# Editing a nanobody against a bacterial polyketide cyclase family protein

The target is a bacterial protein of the polyketide cyclase / dehydrase and lipid transport family.

Target sequence: MRRDRKLTIEVSRVAGCDPEAVMDLVRDPATWPRWQPEIVSTDGPAPLEEGDDVYGHASMLGFRVEGHSKTVAVRDDTYEEDVVVGVRMRIVYEVARDDEGRTVVTRRLSALLPGGIAGRVLSFFLKRRLTRMQNGVVEELVRQADGRARPSRRR

Starting nanobody: QVQLQESGGGLVMTGGSLRLSCAVSGRTFNVYIFAWFRQAPGKEREFVSGMVAADGDTYSADSVKDRFTISRDKTKNTVYLQMNSLKPEDTAVYYCAAIALVYDRSSYLPKVPIYWGQGTQVTVSS

Here is the predicted structure of the unmutated complex.
Amino acid sequence: MRRDRKLTIEVSRVAGCDPEAVMDLVRDPATWPRWQPEIVSTDGPAPLEEGDDVYGHASMLGFRVEGHSKTVAVRDDTYEEDVVVGVRMRIVYEVARDDEGRTVVTRRLSALLPGGIAGRVLSFFLKRRLTRMQNGVVEELVRQADGRARPSRRR
Amino acid sequence: QVQLQESGGGLVMTGGSLRLSCAVSGRTFNVYIFAWFRQAPGKEREFVSGMVAADGDTYSADSVKDRFTISRDKTKNTVYLQMNSLKPEDTAVYYCAAIALVYDRSSYLPKVPIYWGQGTQVTVSS
Repeated sequence: MRRDRKLTIEVSRVAGCDPEAVMDLVRDPATWPRWQPEIVSTDGPAPLEEGDDVYGHASMLGFRVEGHSKTVAVRDDTYEEDVVVGVRMRIVYEVARDDEGRTVVTRRLSALLPGGIAGRVLSFFLKRRLTRMQNGVVEELVRQADGRARPSRRR
Repeated sequence: QVQLQESGGGLVMTGGSLRLSCAVSGRTFNVYIFAWFRQAPGKEREFVSGMVAADGDTYSADSVKDRFTISRDKTKNTVYLQMNSLKPEDTAVYYCAAIALVYDRSSYLPKVPIYWGQGTQVTVSS
């Protein structure tokens, strides 16, 4: 029997730029609406550092909601945040080169979904939306990073 | 408050079809999802099918997903459940539900109240 529902989604894509170009976008909340289409607006410092806050608005199931992100960790190849925007989430970006020298962008989203009858119904819709959306988010992040930082070592 | 009233239940033979209606009135601006649930005697109320009010995206329980279809006519303020290929295990009281979102800015987390209709009986005989 479950009290809360946990959803974890991980997506990876290869980028044609250096890891720094991807991290520059991830750490700049003003860019987030350009590669995260559910995000309408953001207000926060750039580049983001551990402890920084981002406030903003997002679209959730067709409704505008307010949200908050706290930067938990920043390293050369990693950005982690705790997010509350209608649902509590942890988001981790890992941007590193693989054994072949390619830049690999990995986004891991862990969400804690509400329990109860209404929450179980919402979790079905959120799970489907978050899964579909995460693939598009990472693809667009890579596309935008590649557009800013050409050419890369990527062949 | 949103108010919901089901109709269209009844007796139907195995393999038959039935369409349930749910008249929607009152405040609907904060309704995120319209849904159908059912409850058989001695069992818990279970999710059947749901629809996002804003864009019409739908999800149905695996046991019914290729037999039942939720739909909505906004001009008539009515939500439907089309039930095809009915089986005796579909026998239950069917409830229309509205899942609303009441946003709490101080916590960034919504309250998610659910509103129920009175239910309509569907009986599938062999």

All structures and binding effects here are predictions, not measurements, and may be mistaken.

Variant 1. What happens when the binder takes Val52Tyr in CDR2 and Tyr108Lys in CDR3? Prediction: The variant scores below the starting design, which remains the incumbent. Binder Tyr108 lies against target Tyr55, Glu66, Gly67, His68 and Val84 and forms a backbone hydrogen bond with Gly86, whereas lysine finds no lasting partner. The new Tyr52 leaves target Leu61, reaches Arg129 and hydrogen-bonds to the Phe125 backbone. Losing the broad aromatic contact at 108 may outweigh those gains.

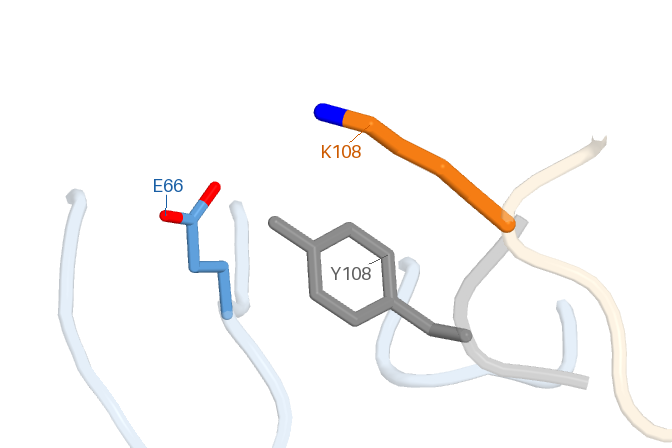
Tyr108Lys near target Glu66, with the old binder overlaid on the new pose, the old side chain in gray, the new one in orange and the target in blue. Dashes in these pictures mark polar contacts in a single prediction; the text follows the consensus of the predictions, so the two can differ.

Variant 2. How does the binder respond to Gly50Arg and Asp57Thr, both in CDR2? Prediction: It comes out far behind. In the incumbent, binder Gly50 grazes target Phe125, and binder Asp57 forms a salt bridge with target Arg128. The variant cannot be placed reliably, so its contacts are unknown. A long, charged arginine may simply not fit where glycine sits beside an aromatic ring.

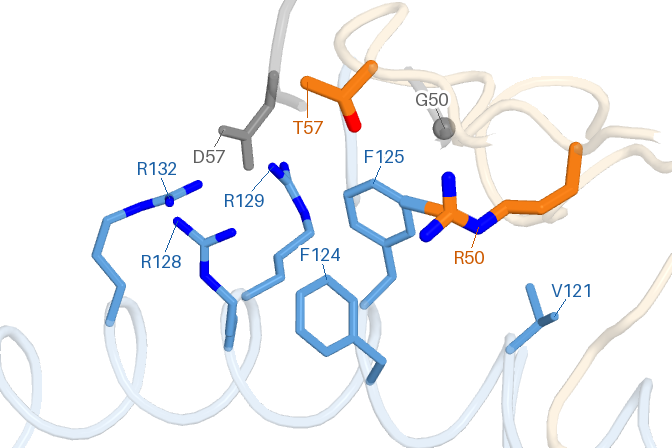
Asp57Thr and Gly50Arg with target Val121, Phe124, Phe125, Arg128, Arg129 and Arg132.

Variant 3. What about Asp57Tyr together with Pro110His in CDR3? Prediction: Modelled binding is essentially unchanged, and the incumbent stays. Binder position 57 trades its salt bridge to target Arg128 for packing against Phe125, while neighboring binder Thr58 loses its backbone hydrogen bond to that arginine. Binder Pro110 rests on target Gly86, but histidine only brushes target Pro114. New aromatic packing may offset the lost polar contacts.

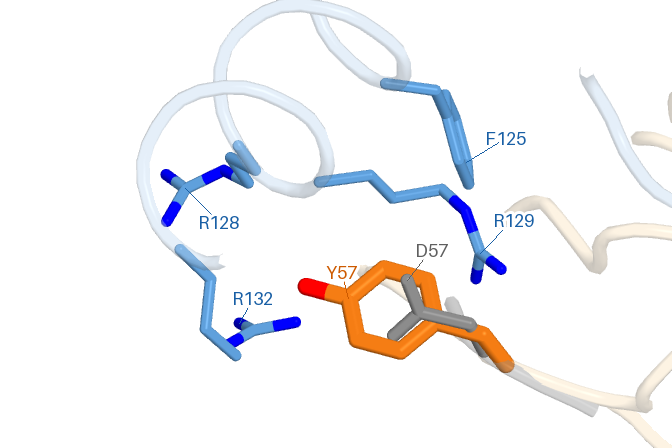
Asp57Tyr beside target Phe125, Arg128, Arg129 and Arg132.

Variant 4. What comes of pairing Tyr32Leu in CDR1 with Asp57His? Prediction: The pair scores about level with the incumbent and is not kept. Binder Leu32 holds tyrosine's contacts with target Leu61 and Phe63 and adds Met60, a natural setting for a nonpolar side chain. Binder His57 gives up the salt bridge and only skims target Phe125 and Arg129. The effects may cancel, or both may be small.

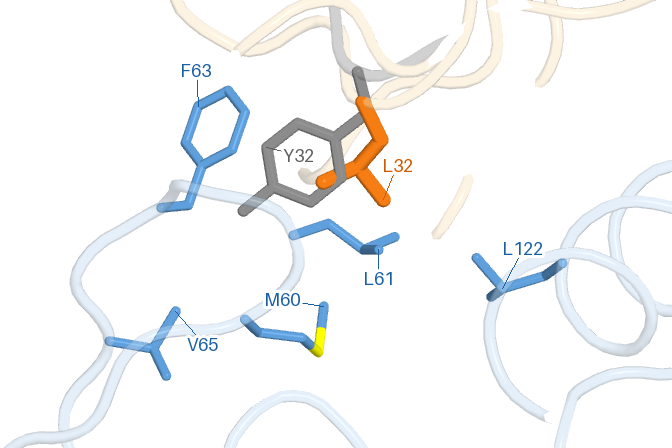
Tyr32Leu among target Met60, Leu61, Phe63, Val65 and Leu122.

Variant 5. Where do Asp57Glu and the CDR3 edit Leu109Thr leave the design? Prediction: The modelled interface improves, and this variant becomes the incumbent. Binder Asp57 pairs only with target Arg128, but glutamate, one methylene longer, forms salt bridges with Arg128, Arg129 and Arg132. Binder Thr109 loses leucine's packing on target Val84 and Val87, and binder Tyr108 also sheds contacts. Better reach into the arginine cluster is the likeliest explanation, though neither edit is tested alone.

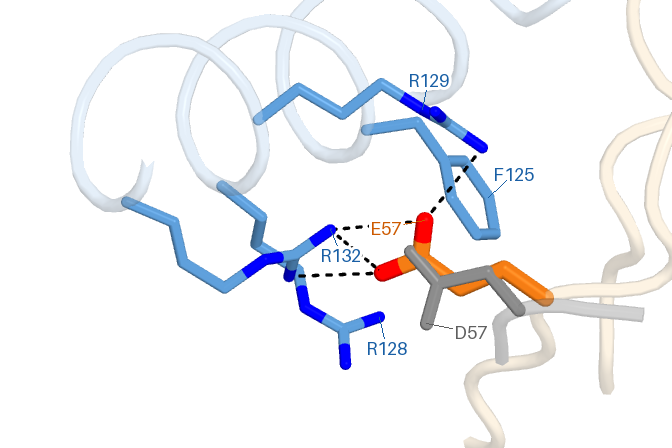
Asp57Glu beside target Phe125, Arg128, Arg129 and Arg132.

Variant 6. What do two larger side chains, Val31Leu in CDR1 and Ile99Phe in CDR3, do? Prediction: They are expected to weaken binding and are dropped. Binder Val31 has a glancing contact with target Phe63 that leucine does not sustain. Binder Phe99 keeps isoleucine's contacts with target Ala118 and Val121 and adds Ile117. That looks like a reasonable hydrophobic match, so the contacts do not readily explain the decline.

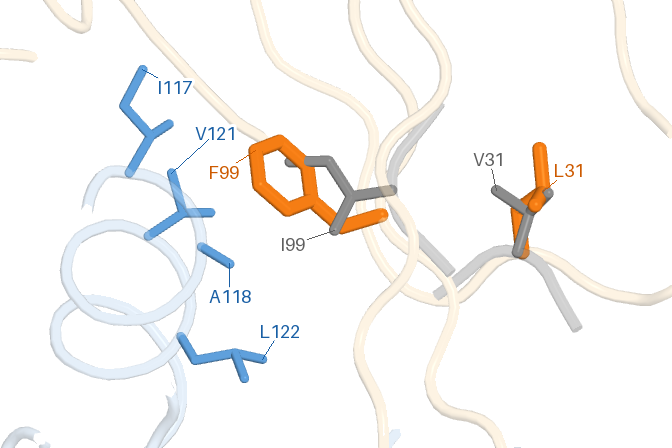
Ile99Phe and Val31Leu with target Ile117, Ala118, Val121 and Leu122.

Variant 7. How do Ile33Tyr in CDR1 and Tyr103Phe in CDR3 fare? Prediction: The variant scores far below the incumbent. Binder Ile33 sits against Val121, Leu122 and Phe125 on the target helix, while tyrosine retains only Phe125. Binder Phe103 keeps target Gly86 and exchanges Val84 for Met60 and Phe63. Binder Val52 and Ala54 also lose contacts, suggesting that a bulky ring at 33 may disturb the seating of CDR2.

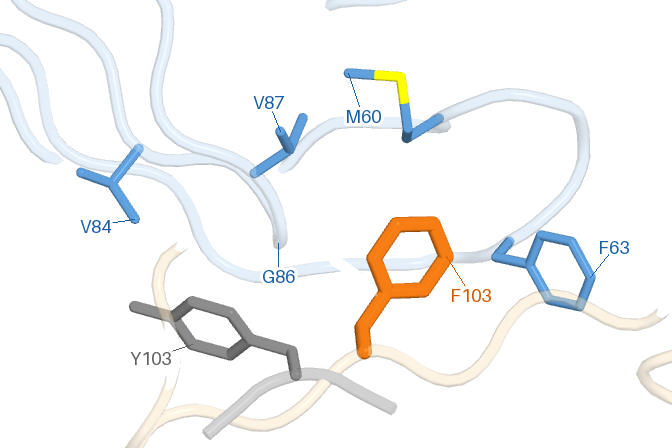
Tyr103Phe with target Met60, Phe63, Val84, Gly86 and Val87.

Variant 8. What follows from Tyr32His with Pro110Arg? Prediction: Computed binding is reduced, so the incumbent holds. Binder His32 still touches target Leu61 and Phe63 but loses Met60, which tyrosine reaches in the current incumbent. Binder position 110 shifts from target Pro114 to Gly86. The smaller, more polar histidine may suit this greasy patch less well, and removing proline may loosen CDR3.

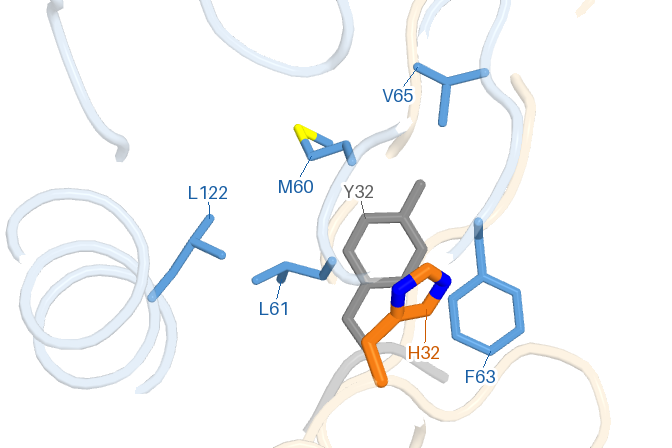
Tyr32His among target Met60, Leu61, Phe63, Val65 and Leu122.

Variant 9. What if the adjacent CDR1 edits Tyr32Met and Ile33Val are made together? Prediction: The variant roughly ties with the incumbent and is set aside. Binder Met32 keeps target Leu61 and Phe63 and swaps Met60 for Leu122. The shorter binder Val33 releases target Val121 and Leu122 but retains Phe125. Tyrosine loses those same contacts in variant 7, so their loss alone probably does not explain that steep fall.

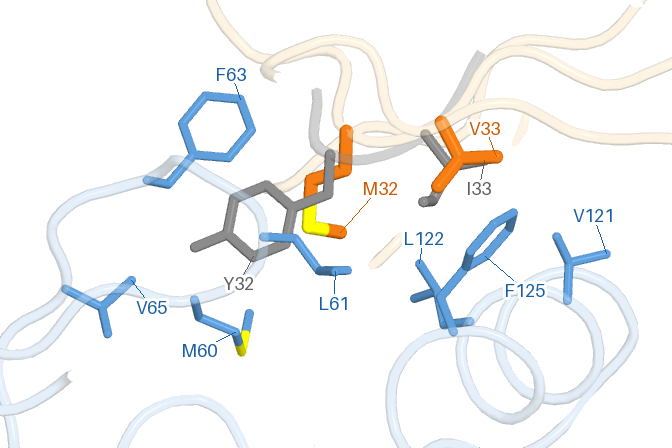
Tyr32Met and Ile33Val with target Met60, Leu61, Phe63, Val121, Leu122 and Phe125.

Variant 10. How does Gly50Arg behave alongside Tyr103Leu? Prediction: The design falls far behind the incumbent. Before the edits, binder Gly50 lightly touches target Phe125, and binder Tyr103 lies on target Val84 and Gly86. Afterward, no dependable binding arrangement emerges. With variant 2, this points toward Arg50 as the shared problem, although it never appears by itself.

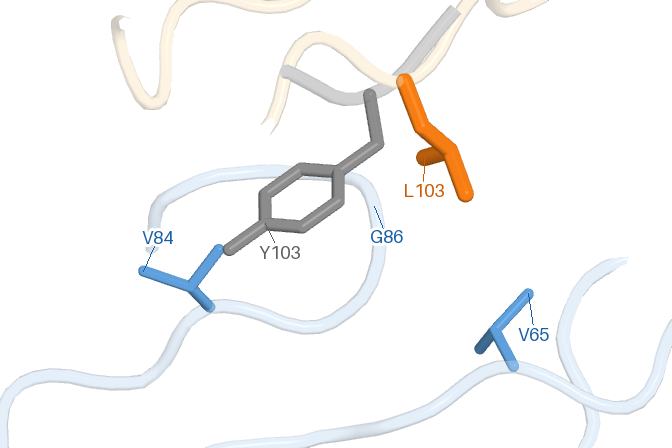
Tyr103Leu near target Val65, Val84 and Gly86.

Variant 11. What is the effect of Tyr32Phe and Glu57Leu? Prediction: The modelled interface deteriorates sharply. Binder Phe32 trades target Met60 for Leu122 while keeping Leu61 and Phe63, as methionine does in variant 9. Binder Leu57 loses the salt bridges to the target's arginine cluster and merely grazes Phe125 and Arg128. The missing negative charge seems the larger cost.

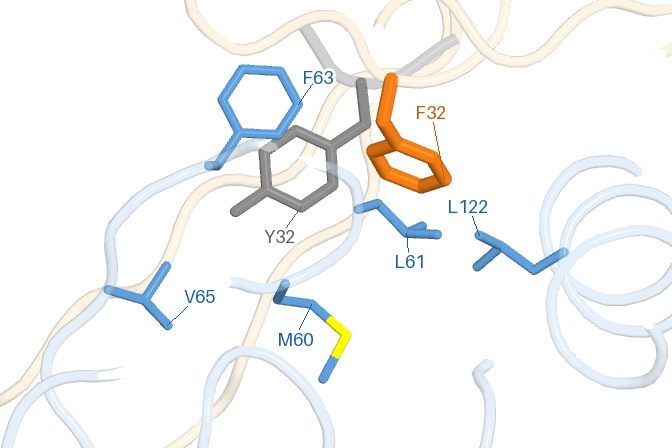
Tyr32Phe among target Met60, Leu61, Phe63, Val65 and Leu122.

Variant 12. What do two valines, Glu57Val and Tyr103Val, bring? Prediction: This variant scores below the incumbent. Binder Val57 cannot form salt bridges and makes only faint contact with target Phe125 and Arg129. Binder Val103 loses tyrosine's hold on target Val84 and Gly86 without finding another partner. Both short, nonpolar replacements give up interactions, and either could contribute.

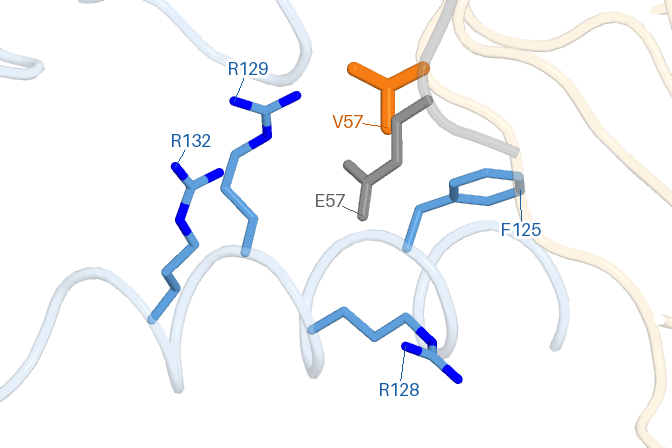
Glu57Val beside target Phe125, Arg128, Arg129 and Arg132.

Variant 13. How does Glu57Trp do with Ile114Arg in CDR3? Prediction: The combination is predicted to weaken binding. Binder Trp57 spreads over target Phe124, Phe125 and Arg128 in place of glutamate's salt bridges. Binder Arg114 touches target Ala118, as isoleucine does, but brings a charge to a nonpolar spot, and binder Val112 loses its contact there. The added packing apparently cannot make up for these changes.

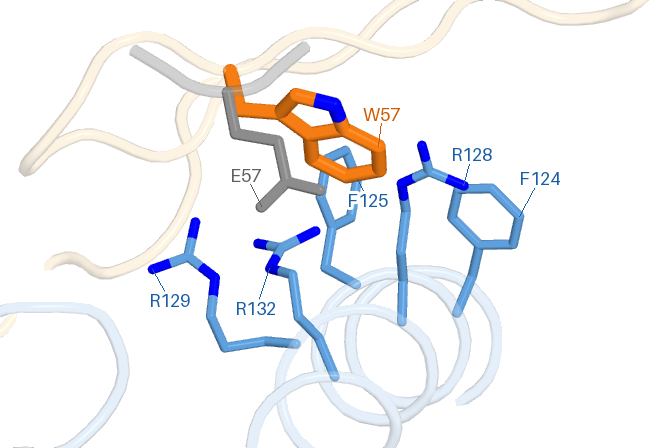
Glu57Trp with target Phe124, Phe125, Arg128, Arg129 and Arg132.

Variant 14. What happens with Ile33Lys and the CDR2 edit Ala53Trp? Prediction: Expected binding is greatly reduced. The incumbent's Ile33 nestles against target Val121, Leu122 and Phe125, and its Ala53 just reaches target Phe63. The variant's placement is too uncertain to read contacts from. Burying lysine's charge against the hydrophobic helix could be costly, as could fitting tryptophan into an alanine's space.

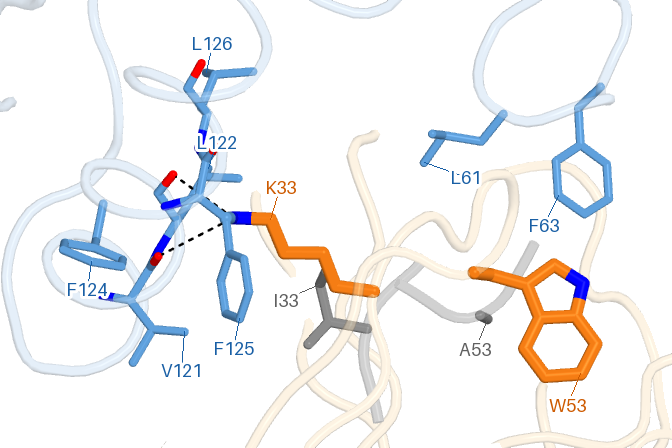
Ile33Lys and Ala53Trp with target Leu61, Phe63, Val121, Leu122, Phe124, Phe125 and Leu126.

Variant 15. Where do Tyr59Asp in CDR2 and Pro110Leu lead? Prediction: Modelled binding stays about the same, and neither edit is adopted. Binder Asp59 preserves tyrosine's contacts with target Phe124 and Phe125 and adds a salt bridge to Arg128. Binder position 110 moves from target Pro114 to a backbone hydrogen bond with Gly86. Meanwhile, binder Tyr32 leaves target Leu61 and Phe63 to hydrogen-bond with Arg129, and binder Leu101 takes over that patch. The gains and losses appear to balance.

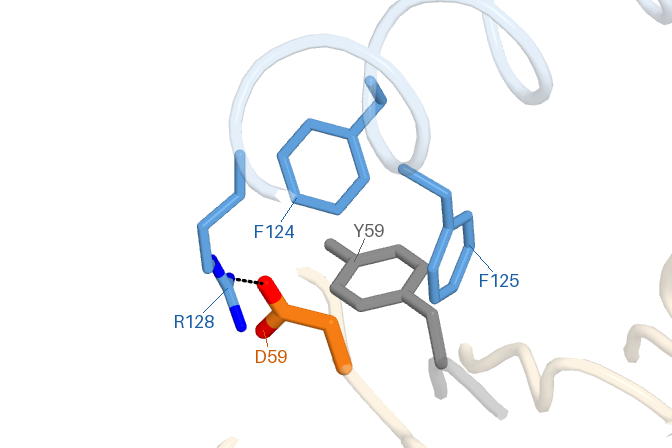
Tyr59Asp beside target Phe124, Phe125 and Arg128.

Variant 16. What results from Ala54Ser in CDR2 and Tyr103Asp? Prediction: The variant comes out ahead and replaces the incumbent. Binder Ser54 keeps alanine's contacts with target Gly62 and Phe63 and adds a hydrogen bond to the Leu61 backbone. Binder Asp103 stays on target Gly86 but loses Val84. A small hydroxyl side chain suits an exposed loop backbone, making the new bond a plausible cause, though the edits' contributions cannot be separated.

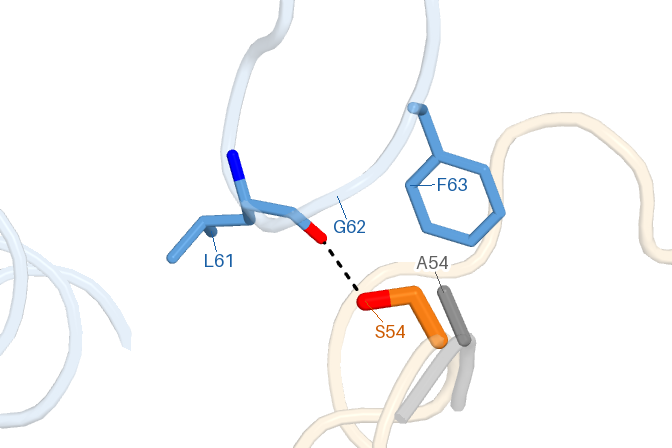
Ala54Ser beside target Leu61, Gly62 and Phe63.

Variant 17. How does the binder take Leu101Gly and Ile114Lys, both in CDR3? Prediction: It scores far below the new incumbent. Binder Leu101 leans on target Val87, a contact that disappears with glycine. Binder Lys114 still meets target Ala118, but binder Val112 loses that residue, as in variant 13, and binder Thr109 leaves target Leu112. A more flexible loop and a charge beside the nonpolar helix may both be responsible.

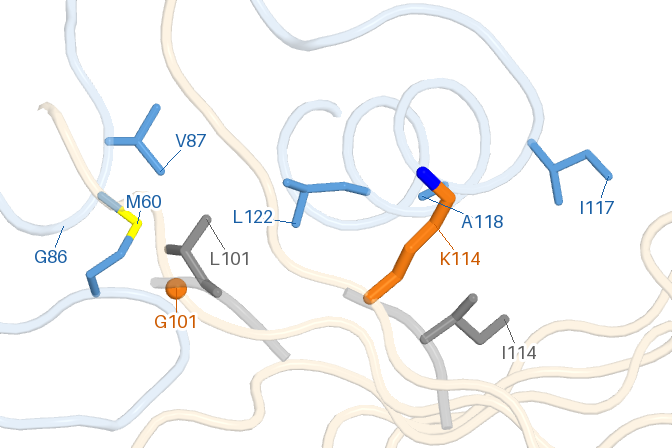
Ile114Lys and Leu101Gly with target Met60, Gly86, Val87, Ile117, Ala118 and Leu122.

Variant 18. What do Ile33Leu and Tyr59Pro change? Prediction: The modelled interface deteriorates, and the incumbent stays. Binder Ile33 now touches only target Phe125, and leucine adds Val121 and Leu122. Binder Pro59 keeps target Phe124 and Phe125 and adds Arg128, while binder Ser54 loses target Phe63. These contacts do not account well for the result, though proline may strain the backbone of CDR2.

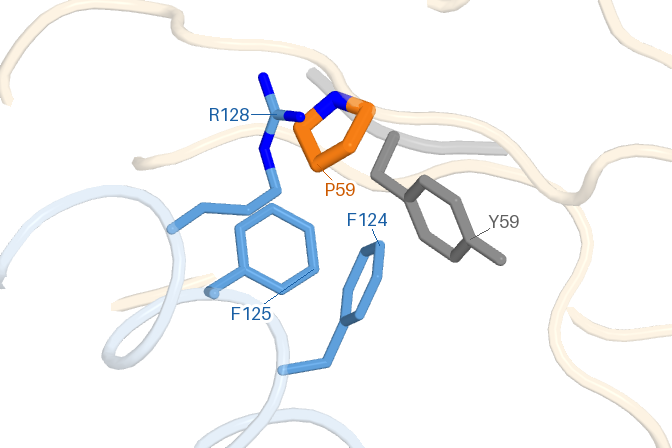
Tyr59Pro beside target Phe124, Phe125 and Arg128.

The best design overall is variant 16, which carries Ala54Ser, Asp57Glu, Tyr103Asp and Leu109Thr. It comes out ahead of the starting nanobody in the prediction, and its interface is modelled with moderate confidence.

Final nanobody: QVQLQESGGGLVMTGGSLRLSCAVSGRTFNVYIFAWFRQAPGKEREFVSGMVASDGETYSADSVKDRFTISRDKTKNTVYLQMNSLKPEDTAVYYCAAIALVDDRSSYTPKVPIYWGQGTQVTVSS

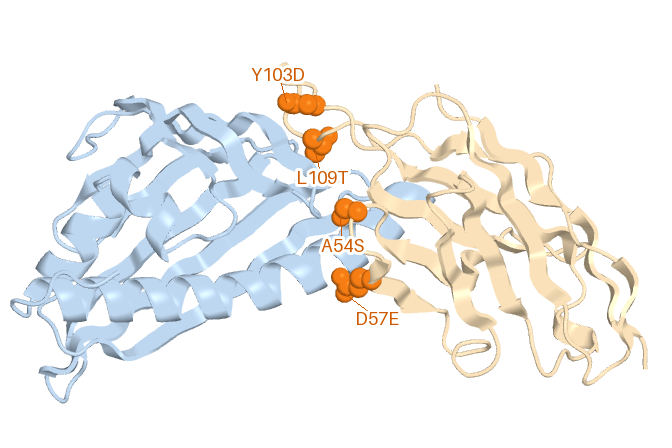
The whole final complex, with the target in pale blue, the binder in pale orange and the side chains that differ from the start as orange spheres.

Against this target, the predictions favor a hydrophobic center with acidic residues alongside it. The target helix presents Ile117, Ala118, Val121, Leu122, Phe124 and Phe125, which the binder covers with nonpolar and aromatic side chains: Ile33, Tyr59, Ile99, Val112, Ile114 and framework Phe37 and Phe47. Further along, target Arg128, Arg129 and Arg132 are best matched by glutamate at binder position 57, supported by Asp55. Every variant that removes this glutamate falls behind, although each also carries a second edit.

Around target Met60 to Phe63, the favored design places a small hydrogen-bonding serine at binder position 54 and tyrosine at 32, where leucine and methionine also appear tolerable. In CDR3, binder Leu101 covers target Val87, binder Arg105 pairs with target Glu66, and binder Thr109 and Pro110 lie along target Leu112 to Pro114. Binder position 103 does not appear to need an aromatic ring.

The predictions argue against arginine at binder position 50, lysine or tyrosine at 33, a positive charge at 114, lysine at 108, glycine at 101 and proline at 59, with the caution that each is inferred from paired edits. They also give little reason to chase extra packing for its own sake, since several variants reach new target residues and still score below the incumbent.